User: I want to learn what makes an antibody Fv bind this target better. What is the target, and where does the antibody sit? Here are the sequences.
Target, HicB family antitoxin from Enterobacterales: MRIKMKVQNIMVVAGLPAVISYEPEIGMFRGKFLGLSGYCDFISDSIQGLQDEGEISLHEYLEDCSASGIEPYAGQEKLLQIT
Starting antibody, heavy chain then light chain: VH: EVQLQQPGPVLVKPGASVRMSCKASGYTFTKYSLNWVKQSHGKSLEWIGIIIPRYGITKYNQKFKGKATLTVDTSSSTAYMELNSLTSEDSAVYYCTRLPIPLEEDPEVSYWGQGTSVTVSS VL: DVVLTQTPLSLPVNIGDQASISCKSTKSLLYENGVAILDWYLQKPGQSPQLLIYLGSNRASGVPDRFSGSGSGTDFTLKISRVEAEDLGVYYCFQGFFPNTFGSGTKLEIK

Backbone model:
Amino acid sequence: MRIKMKVQNIMVVAGLPAVISYEPEIGMFRGKFLGLSGYCDFISDSIQGLQDEGEISLHEYLEDCSASGIEPYAGQEKLLQIT
Amino acid sequence: EVQLQQPGPVLVKPGASVRMSCKASGYTFTKYSLNWVKQSHGKSLEWIGIIIPRYGITKYNQKFKGKATLTVDTSSSTAYMELNSLTSEDSAVYYCTRLPIPLEEDPEVSYWGQGTSVTVSS
Amino acid sequence: DVVLTQTPLSLPVNIGDQASISCKSTKSLLYENGVAILDWYLQKPGQSPQLLIYLGSNRASGVPDRFSGSGSGTDFTLKISRVEAEDLGVYYCFQGFFPNTFGSGTKLEIK
């Protein structure tokens, strides 16, 4: 019996986990942060460049959330709902 | 309704530059990439490049590097392509288009401008 | 760069005939999830291209079911089960790996 599992490339960027994928249409790598209430992604030609771009993108995301009074993280609320 | 509006035909002299617009409406401009495509008279389609407003990046077919420059103005939902140092070989119809991308939403549709005909003559 | 070679270059048919168009790629077009990044377009006379088939075999919105796409990683086929007069035009395959490329085109002509 074959179990369908989705194996994801996870990288830690700016202290947070991100799913890494390759974008064939532009030949670049994309990272998307996990556990955020909103959408935060970043793109680079290289894996090292993803570290730099992810740090910048997360910083901007957190600033936007702060300015708008929005909770940036989804995991806290979801953990409370599970428990 | 999604629309990509392009200007009508232009006549330009050799050696000049031309900048053409692609005004997008009916969708969130920064959510989708835009591509540019060349069609010379009676010939196949050539992909020029893609601009991705969300990431602020542009990628080009090597053939068009140095010839074409893609930009966007997100405040007006308008994409631009500039062609420099025009020759008769640049005479063609140029399309802006939202092509389906496998990892984006709505892969089952594409949207094309009506094309801008560029004629280079002395 | 990936080269897409279409055959035939011209395809004269009668109304009601079946038509078949081949697109061959110099490299595999399979993405890591097994999906072929290969589309088909129709350009009717005087019009912009329109999407017919995306990702190898999926019909685009509003495309009649007489159009079907099939293929492997390098060999792809577009079929029209019963050609209508409105199917006249040039058919292009297109591959979505950077740098993107179009096929040479196949002109469908009604006899």
């Amino acid at each position: 019996m074959r179990i369908k599992m989705k194996v994801q490339n996870i990288m830690v960027v700016a202290g947070l986990p991100a799913v890494i994928s390759y974008e064939p249409e532009i030949g670049m790598f994309r990272g998307k942060f996990l556990g955020l209430s909103g959408y935060c992604d970043f793109i680079s030609d290289s894996i090292q460049g993803l570290q730099d771009e992810g740090e910048i993108s997360l910083h901007e995301y957190l600033e936007d959330c702060s300015a708008s009074g929005i909770e940036p993280y989804a995991g806290q609320e979801k953990l409370l709902q599970i428990t | 309704e999604v629309q990509l509006q392009q200007p009508g035909p232009v006549l330009v002299k050799p050696g000049a530059s031309v900048r053409m617009s692609c005004k997008a409406s009916g969708y969130t401009f920064t959510k989708y990439s835009l591509n540019w495509v060349k069609q010379s008279h009676g010939k196949s389609l050539e992909w020029i490049g893609i601009i991705i407003p969300r990431y602020g990046i542009t990628k080009y077919n090597q053939k068009f590097k140095g010839k074409a420059t893609l930009t966007v103005d997100t405040s007006s939902s308008t994409a631009y392509m500039e062609l420099n140092s025009l020759t008769s070989e640049d005479s063609a119809v140029y399309y802006c288009t939202r092509l389906p991308i496998p990892l984006e939403e709505d892969p089952e549709v594409s949207y094309w401008g009506q094309g801008t005909s560029v004629t280079v003559s002395s | 760069d990936v080269v897409l070679t279409q055959t035939p270059l011209s395809l004269p048919v009668n109304i009601g005939d079946q038509a078949s168009i081949s697109c061959k790629s110099t490299k595999s077009l399979l993405y890591e999830n097994g999906v072929a990044i290969l589309d088909w377009y129709l350009q009717k006379p005087g019009q912009s291209p329109q999407l017919l088939i995306y990702l190898g075999s999926n019909r685009a919105s509003g495309v009649p079911d007489r159009f079907s796409g099939s293929g492997s990683g390098t060999d792809f086929t577009l079929k029209i089960s019963r050609v209508e007069a409105e199917d006249l035009g040039v058919y292009y395959c297109f591959q979505g790996f950077f740098p993107n490329t179009f096929g040479s085109g196949t002109k469908l002509e009604i006899k």

Reply: The target is the antitoxin of a type II toxin-antitoxin system, possibly one domain of it; HicB proteins neutralize the toxin HicA. Everything here, structures and outcomes alike, is computed by a prediction model and untested by experiment. Numbering is sequential along each chain.

The site combines strand residues (Y22, G27, M28, R30, D41, F42, I43), loop residues (P24, E25, I26, Y39, D45) and helix residues (E53, S57). It is a greasy patch edged with acids. In the starting model, heavy-chain I50, I52 and K59 rest against target I26, and I57 against M28. Heavy-chain R54 forms a salt bridge with D41, while Y55 hydrogen-bonds to R30 and D41 and touches D41 and I43. Light-chain Y31, I37 and F97 lie against P24. Light-chain F98 pairs backbone to backbone with P24 and covers I26.

User: Trial 1 is heavy-chain Y55F + I57K with light-chain F98V. Relative to the current lead, the starting design, would that be expected to raise or lower binding?

Reply: Lower it, most likely. The model finds no dependable placement for the variant, so its new contacts can't be read. At stake are Y55's hydrogen bonds to R30 and D41, I57's contact with M28, and F98's cover over I26. Phenylalanine cannot replace tyrosine's hydrogen bonds, which may contribute, but the three mutations can't be separated. The current lead stays.

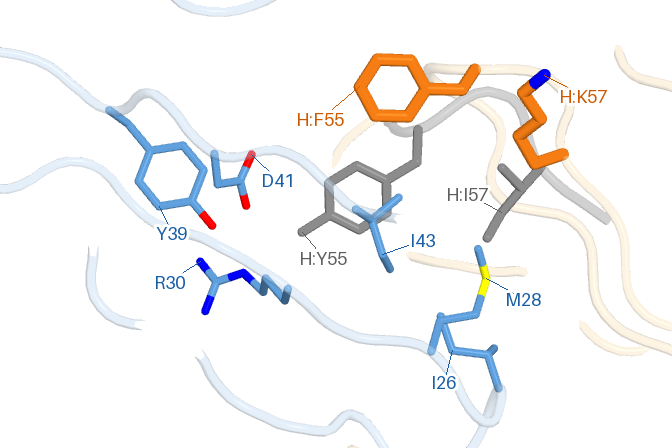
Close-up of heavy-chain Y55F + I57K laid onto the earlier design's pose, with old side chains gray, new ones orange, and target residues including M28, R30, D41 and I43 blue. These views use one predicted model apiece and draw its polar contacts as dashes; the description keeps to bonds found in a majority of the models.

User: Trial 2 drops the lysine: heavy-chain Y55F + light-chain F98V. Is binding preserved?

Reply: No, it's predicted to be reduced. Again no reliable pose emerges. Leaving I57 in place therefore doesn't rescue the pair, though that doesn't show which of the two is at fault. The loss of tyrosine's hydrogen bonding remains a possible reason. The current lead is still the starting design.

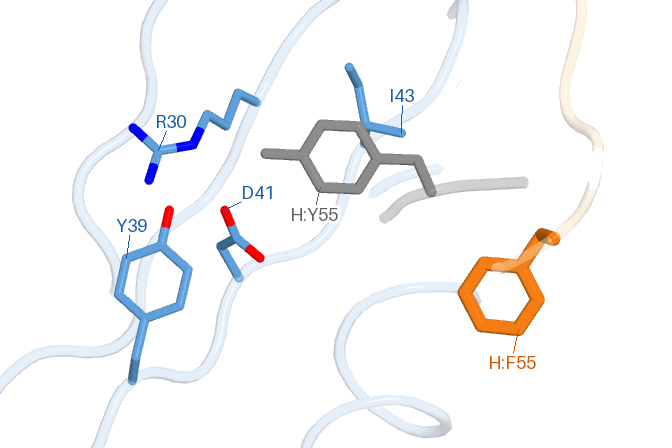
Close-up of heavy-chain Y55F laid onto the earlier design's pose, near target R30, Y39, D41 and I43.

User: Trial 3 is heavy-chain P102A + light-chain I37Y + F98V. Keep, cut, or indifferent?

Reply: Keep; predicted binding improves by a large margin, and this becomes the current lead. The antibody also shifts on the target. Heavy-chain P102 only grazes E25, whereas A102 makes a backbone hydrogen bond to it, perhaps because alanine frees the chain from proline's rigid ring. Light-chain Y37 moves from P24 to E25. V98 keeps the backbone pairing with P24 and covers G27 as well as I26. Heavy-chain K59 now hydrogen-bonds to the backbone of G27. F98V also appears in trials 1 and 2, so its effect depends on its partners or the pose.

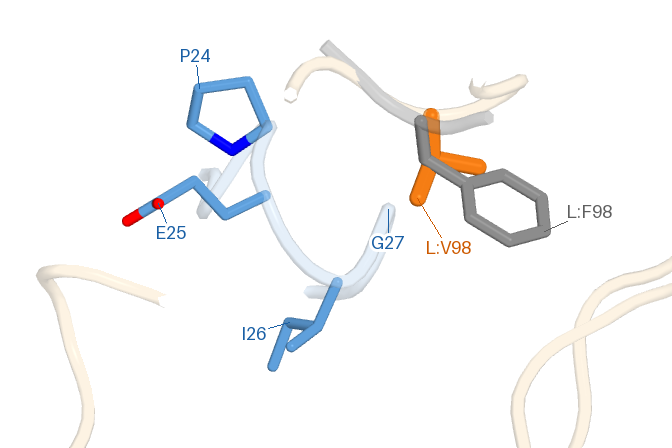
Close-up of light-chain F98V beside target P24, E25, I26 and G27.

User: Trial 4 is heavy-chain I101E + light-chain F97W. Is it predicted to bind more strongly?

Reply: No, it appears to bind far more weakly. Heavy-chain I101 rests against target E25, but E101 scarcely meets it; two negative charges probably repel each other. Light-chain W97 still covers P24, as F97 does. Elsewhere, heavy-chain I57 loses I43 and L103 loses I26. The current lead stays.

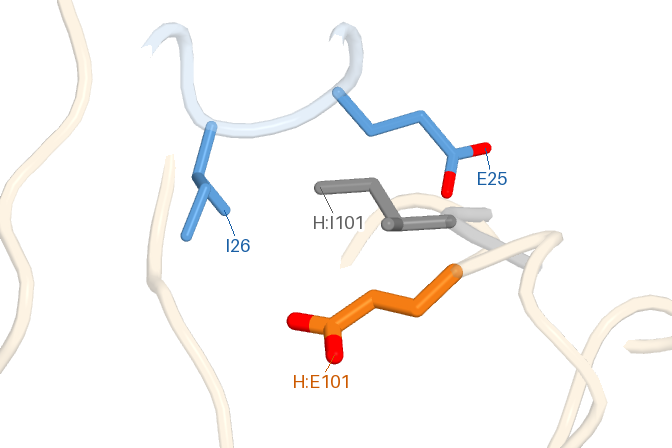
Close-up of heavy-chain I101E near target E25 and I26.

User: Trial 5 is heavy-chain Y55E + light-chain G96F. Does it damage the interface?

Reply: Yes, predicted binding likely suffers badly. In the shifted pose, heavy-chain Y55 hydrogen-bonds to the backbone of D41 and lies against F42, I43 and E53. Light-chain G96 sits lightly by P24 and E25. The variant has no trustworthy pose. A glutamate near D41 and E53 plausibly adds repulsion, though G96F could also be to blame. The current lead is unchanged.

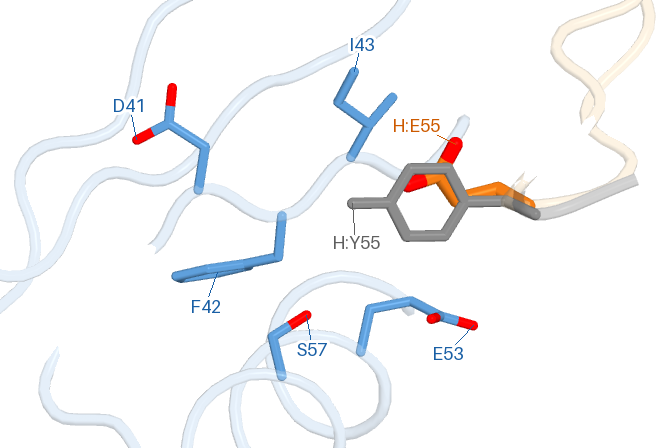
Close-up of heavy-chain Y55E laid onto the earlier design's pose, near target D41, F42, I43 and E53.

User: Trial 6 is heavy-chain I101P + L103G. Would it be expected to raise or lower binding?

Reply: Lower it, most likely, and by a lot. I101 touches E25. L103 touches E23, I26 and R30, and its backbone hydrogen-bonds to E25. With both replaced, the model can't settle on a placement. Proline's rigidity may disturb this loop, but the pair doesn't reveal which mutation matters. The current lead stays.

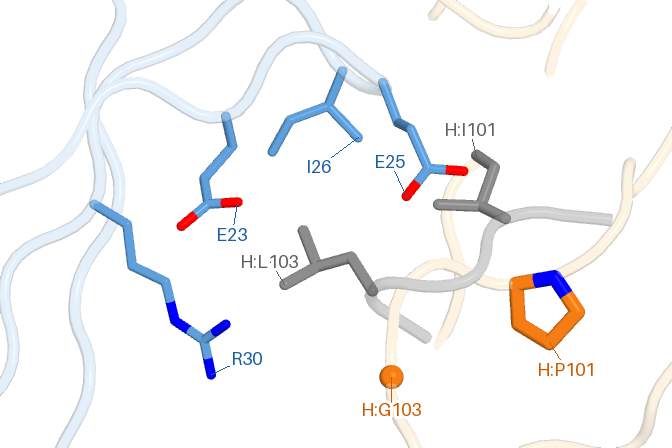
Close-up of heavy-chain I101P + L103G laid onto the earlier design's pose, near target E23, E25, I26 and R30.

User: Trial 7 is heavy-chain S33W + Y55V + I101Y. Is binding preserved?

Reply: No, it's predicted to be much reduced. W33 gains contact with I26 and I43, and Y101 still touches E25. But V55 keeps only E53, losing the D41 hydrogen bond and the contacts with F42 and I43; valine is probably too small to cover that patch. K59 also loses its hydrogen bond to G27's backbone. R54 gains a salt bridge with E53, which evidently doesn't compensate in the prediction. The current lead holds.

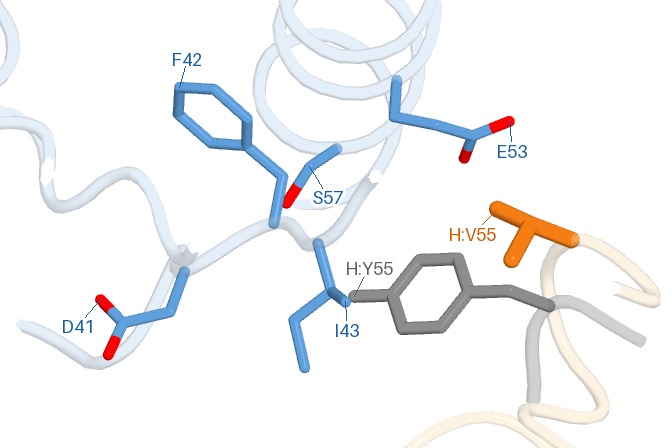
Close-up of heavy-chain Y55V near target D41, F42, I43 and E53.

User: Trial 8 is heavy-chain I52K + R54Q + L103E. Keep, cut, or indifferent?

Reply: Cut; predicted binding worsens greatly, with no dependable pose. Before the change, I52 covers I26 and M28, R54 lightly meets D41, S57 and E60, and L103 sits among E23, I26 and R30. Glutamate at 103 likely puts negative charge near E23 and E25, though the other two mutations may matter as much. The current lead stays.

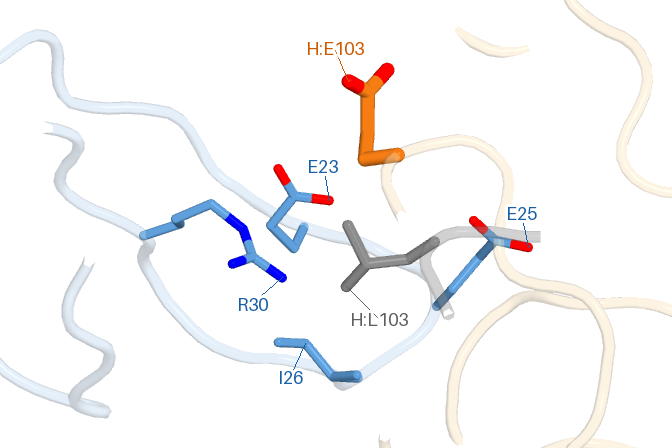
Close-up of heavy-chain L103E near target E23, E25, I26 and R30.

User: Trial 9 is heavy-chain I57N + A102E + light-chain F97Y. Is it predicted to bind more strongly?

Reply: No, it appears to bind far more weakly, and its pose is unreliable. The residues replaced are I57, which covers M28, I43 and S44; A102, whose backbone hydrogen-bonds to E25; and light-chain F97, which lies against P24. A glutamate at 102 would bring another acid close to E25, a plausible but unisolated cause. The current lead is unchanged.

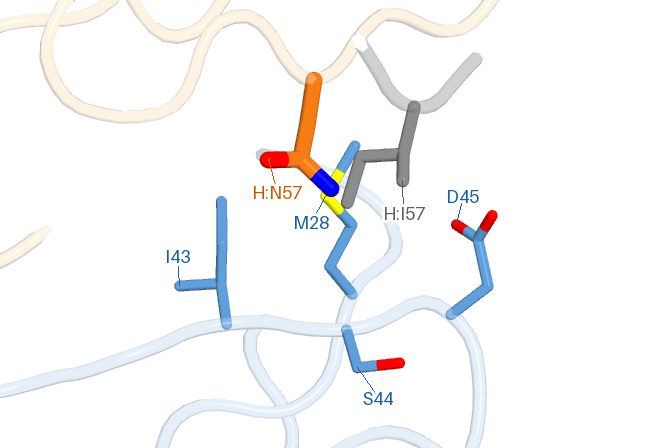
Close-up of heavy-chain I57N near target M28, I43, S44 and D45.

User: Trial 10 is heavy-chain Y55F + I57K + I101S. Does it damage the interface?

Reply: No, it likely benefits predicted binding, and it becomes the current lead. F55 gives up the hydrogen bond but lies against D41, F42 and I43. K57 keeps M28 and I43 and adds a salt bridge with E53, a natural match of opposite charges. S101 hydrogen-bonds to E25, while K59 gains a salt bridge with D45. L103 loses its backbone hydrogen bond to E25. Y55F + I57K is also part of trial 1, but there the pose and partners differ.

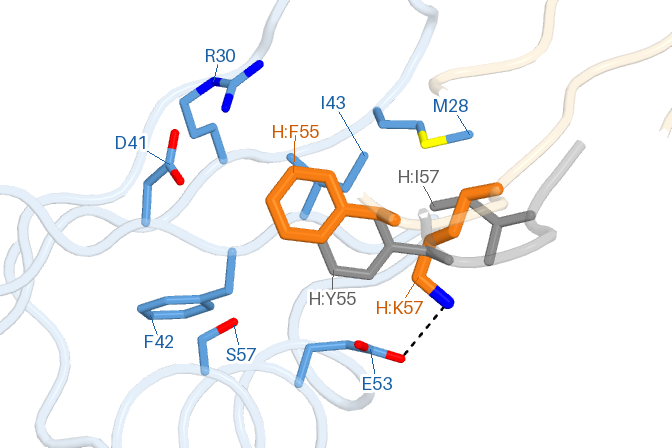
Close-up of heavy-chain Y55F + I57K near target M28, D41, F42, I43 and E53.

User: Trial 11 is light-chain A36I + N100K. Would it be expected to raise or lower binding?

Reply: Raise it, most likely, so the current lead changes. Position 36 has no steady target contact before or after. N100 has none either, but K100 hydrogen-bonds to the backbone of E25, perhaps thanks to lysine's longer side chain. Heavy-chain L103 gains contact with E25, while I50 loses I26. The contacts point toward K100, but nothing isolates it from A36I.

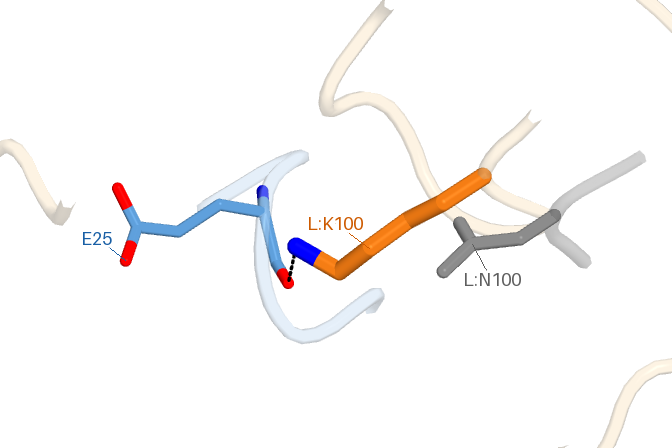
Close-up of light-chain N100K beside target E25.

User: Trial 12 is heavy-chain R54K + L103G + light-chain F97M. Is binding preserved?

Reply: Preserved and improved, by prediction; this is the new current lead. K54 keeps the salt bridge with D41, and light-chain M97 still covers P24. G103 gives up L103's contacts with E23, E25 and I26, leaving only a light touch on E25. Heavy-chain I50 regains I26. These contacts don't really explain the gain. They do show that glycine at 103 can be tolerated, despite its presence in trial 6.

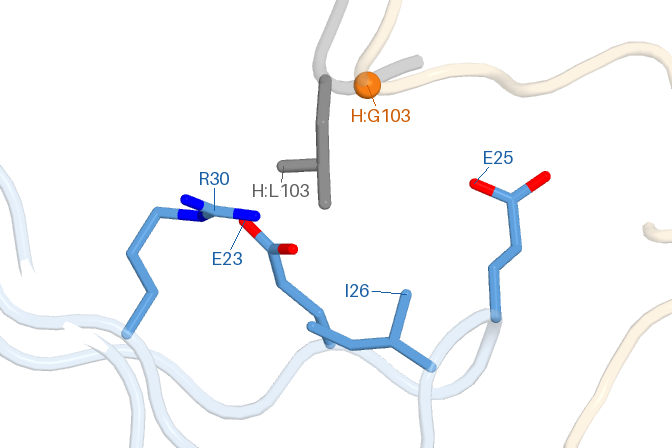
Close-up of heavy-chain L103G near target E23, E25, I26 and R30.

User: Trial 13 is heavy-chain F55W + light-chain Y37V + G96N. Keep, cut, or indifferent?

Reply: Cut; predicted binding worsens greatly. W55 retains F55's contacts with D41, F42 and I43. Light-chain V37, however, leaves P24 and E25 for I3, probably because it is smaller than tyrosine. N96 still only grazes E25. Light-chain Y31 loses P24, and heavy-chain S101 loses its hydrogen bond to E25. New heavy-chain contacts, including E108's salt bridge with R2, don't offset this in the prediction. The current lead stays.

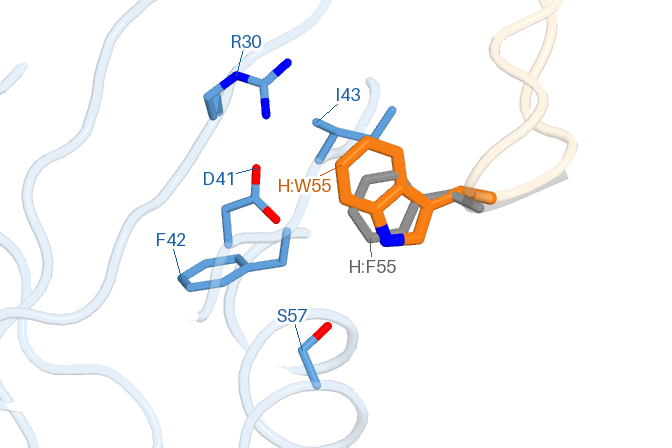
Close-up of heavy-chain F55W near target R30, D41, F42 and I43.

User: Trial 14 is heavy-chain F55N + S101M + A102R. Is it predicted to bind more strongly?

Reply: No, it appears to bind far more weakly. N55 hydrogen-bonds to the backbone of I43 and touches E53, but loses the broad contact with D41, F42 and I43, as might be expected of a small polar side chain. M101 trades the hydrogen bond to E25 for contact with E25 and I26. R102 keeps its backbone hydrogen bond. Nearby, K54 loses its salt bridge with D41 and K57 its salt bridge with E53. The current lead holds.

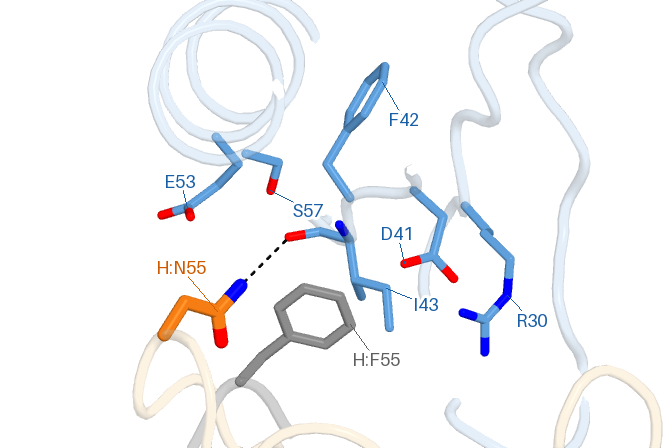
Close-up of heavy-chain F55N near target D41, F42, I43 and E53.

User: Trial 15 is heavy-chain F55Y + K57R + light-chain Y31H. Does it damage the interface?

Reply: Yes, predicted binding likely suffers, though less drastically than in trial 14. Y55 gains hydrogen bonds to D41, including its backbone, and still covers F42 and I43. R57 keeps the salt bridge with E53 but loses some contact with it. Light-chain H31 still lies against P24. So little changes that the contacts don't account for the drop. The current lead stays.

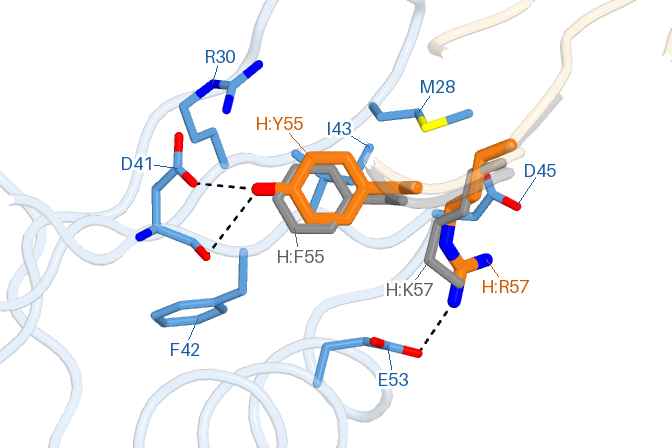
Close-up of heavy-chain F55Y + K57R near target M28, D41, F42, I43 and E53.

User: Trial 16 is heavy-chain K54N + F55Y + K59L. Would it be expected to raise or lower binding?

Reply: Lower it, most likely, and by a lot. N54 has no steady contact, so the salt bridge with D41 disappears. L59 only brushes I26 and G27, losing the salt bridge with D45 and the hydrogen bond to G27's backbone. Y55 hydrogen-bonds to R30 and D41 but keeps only I43 beneath it. Removing two positive charges from an acidic edge is a likely reason, though F55Y changes too. The current lead stays.

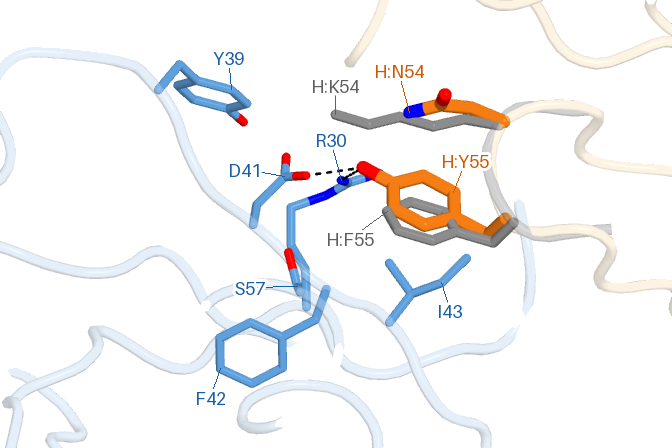
Close-up of heavy-chain K54N + F55Y near target R30, D41, F42 and I43.

User: Which design is best overall, and what does this target want from a binder?

Reply: The best is the variant from trial 12, predicted to bind far better than the starting design.
Best design, heavy chain then light chain: VH: EVQLQQPGPVLVKPGASVRMSCKASGYTFTKYSLNWVKQSHGKSLEWIGIIIPKFGKTKYNQKFKGKATLTVDTSSSTAYMELNSLTSEDSAVYYCTRLPSAGEEDPEVSYWGQGTSVTVSS VL: DVVLTQTPLSLPVNIGDQASISCKSTKSLLYENGVIYLDWYLQKPGQSPQLLIYLGSNRASGVPDRFSGSGSGTDFTLKISRVEAEDLGVYYCFQGMVPKTFGSGTKLEIK

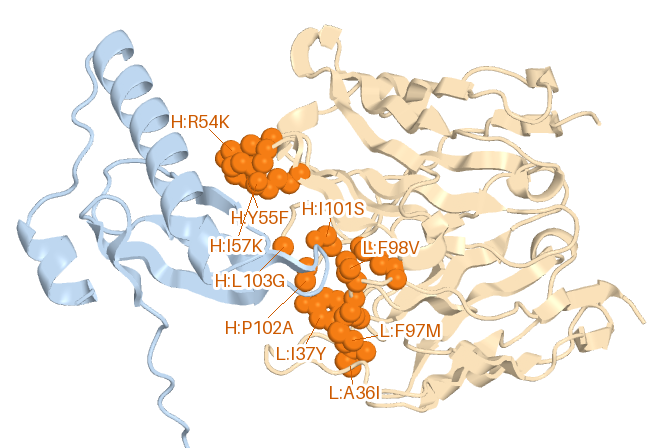
The whole final complex, with the target pale blue, the antibody pale orange, and side chains that differ from the start shown as orange spheres.

The predictions favor a greasy center with positive charges around it. On the heavy chain, I50 and I52 cover I26, with I52 also reaching I43. Position 55 favors a broad aromatic: phenylalanine serves in the lead, while variants with valine, asparagine or glutamate there fare much worse. Tyrosine works in the earlier lead, and tryptophan keeps the contacts yet appears in a failing combination, so neither is settled.

Lysines at 54, 57 and 59 answer D41, E53 and D45. Losing those at 54 and 59 together coincides with a large predicted drop. Arginine at 57 keeps its salt bridge, but its trial is worse for reasons that remain unclear.

Near E25, small residues look best: serine at 101, alanine at 102 and, in the lead, glycine at 103. Every trial placing glutamate in this loop does much worse, so added acid is best avoided.

On the light chain, Y31, Y37 and M97 cover P24, V98 pairs with its backbone, and K100 reaches E25's backbone. Tyrosine looks preferable to valine at 37, and G96 is best left alone, though both lessons come from combined mutations. Context matters too: F98V, Y55F and I57K all appear in losing trials before they appear in winning ones.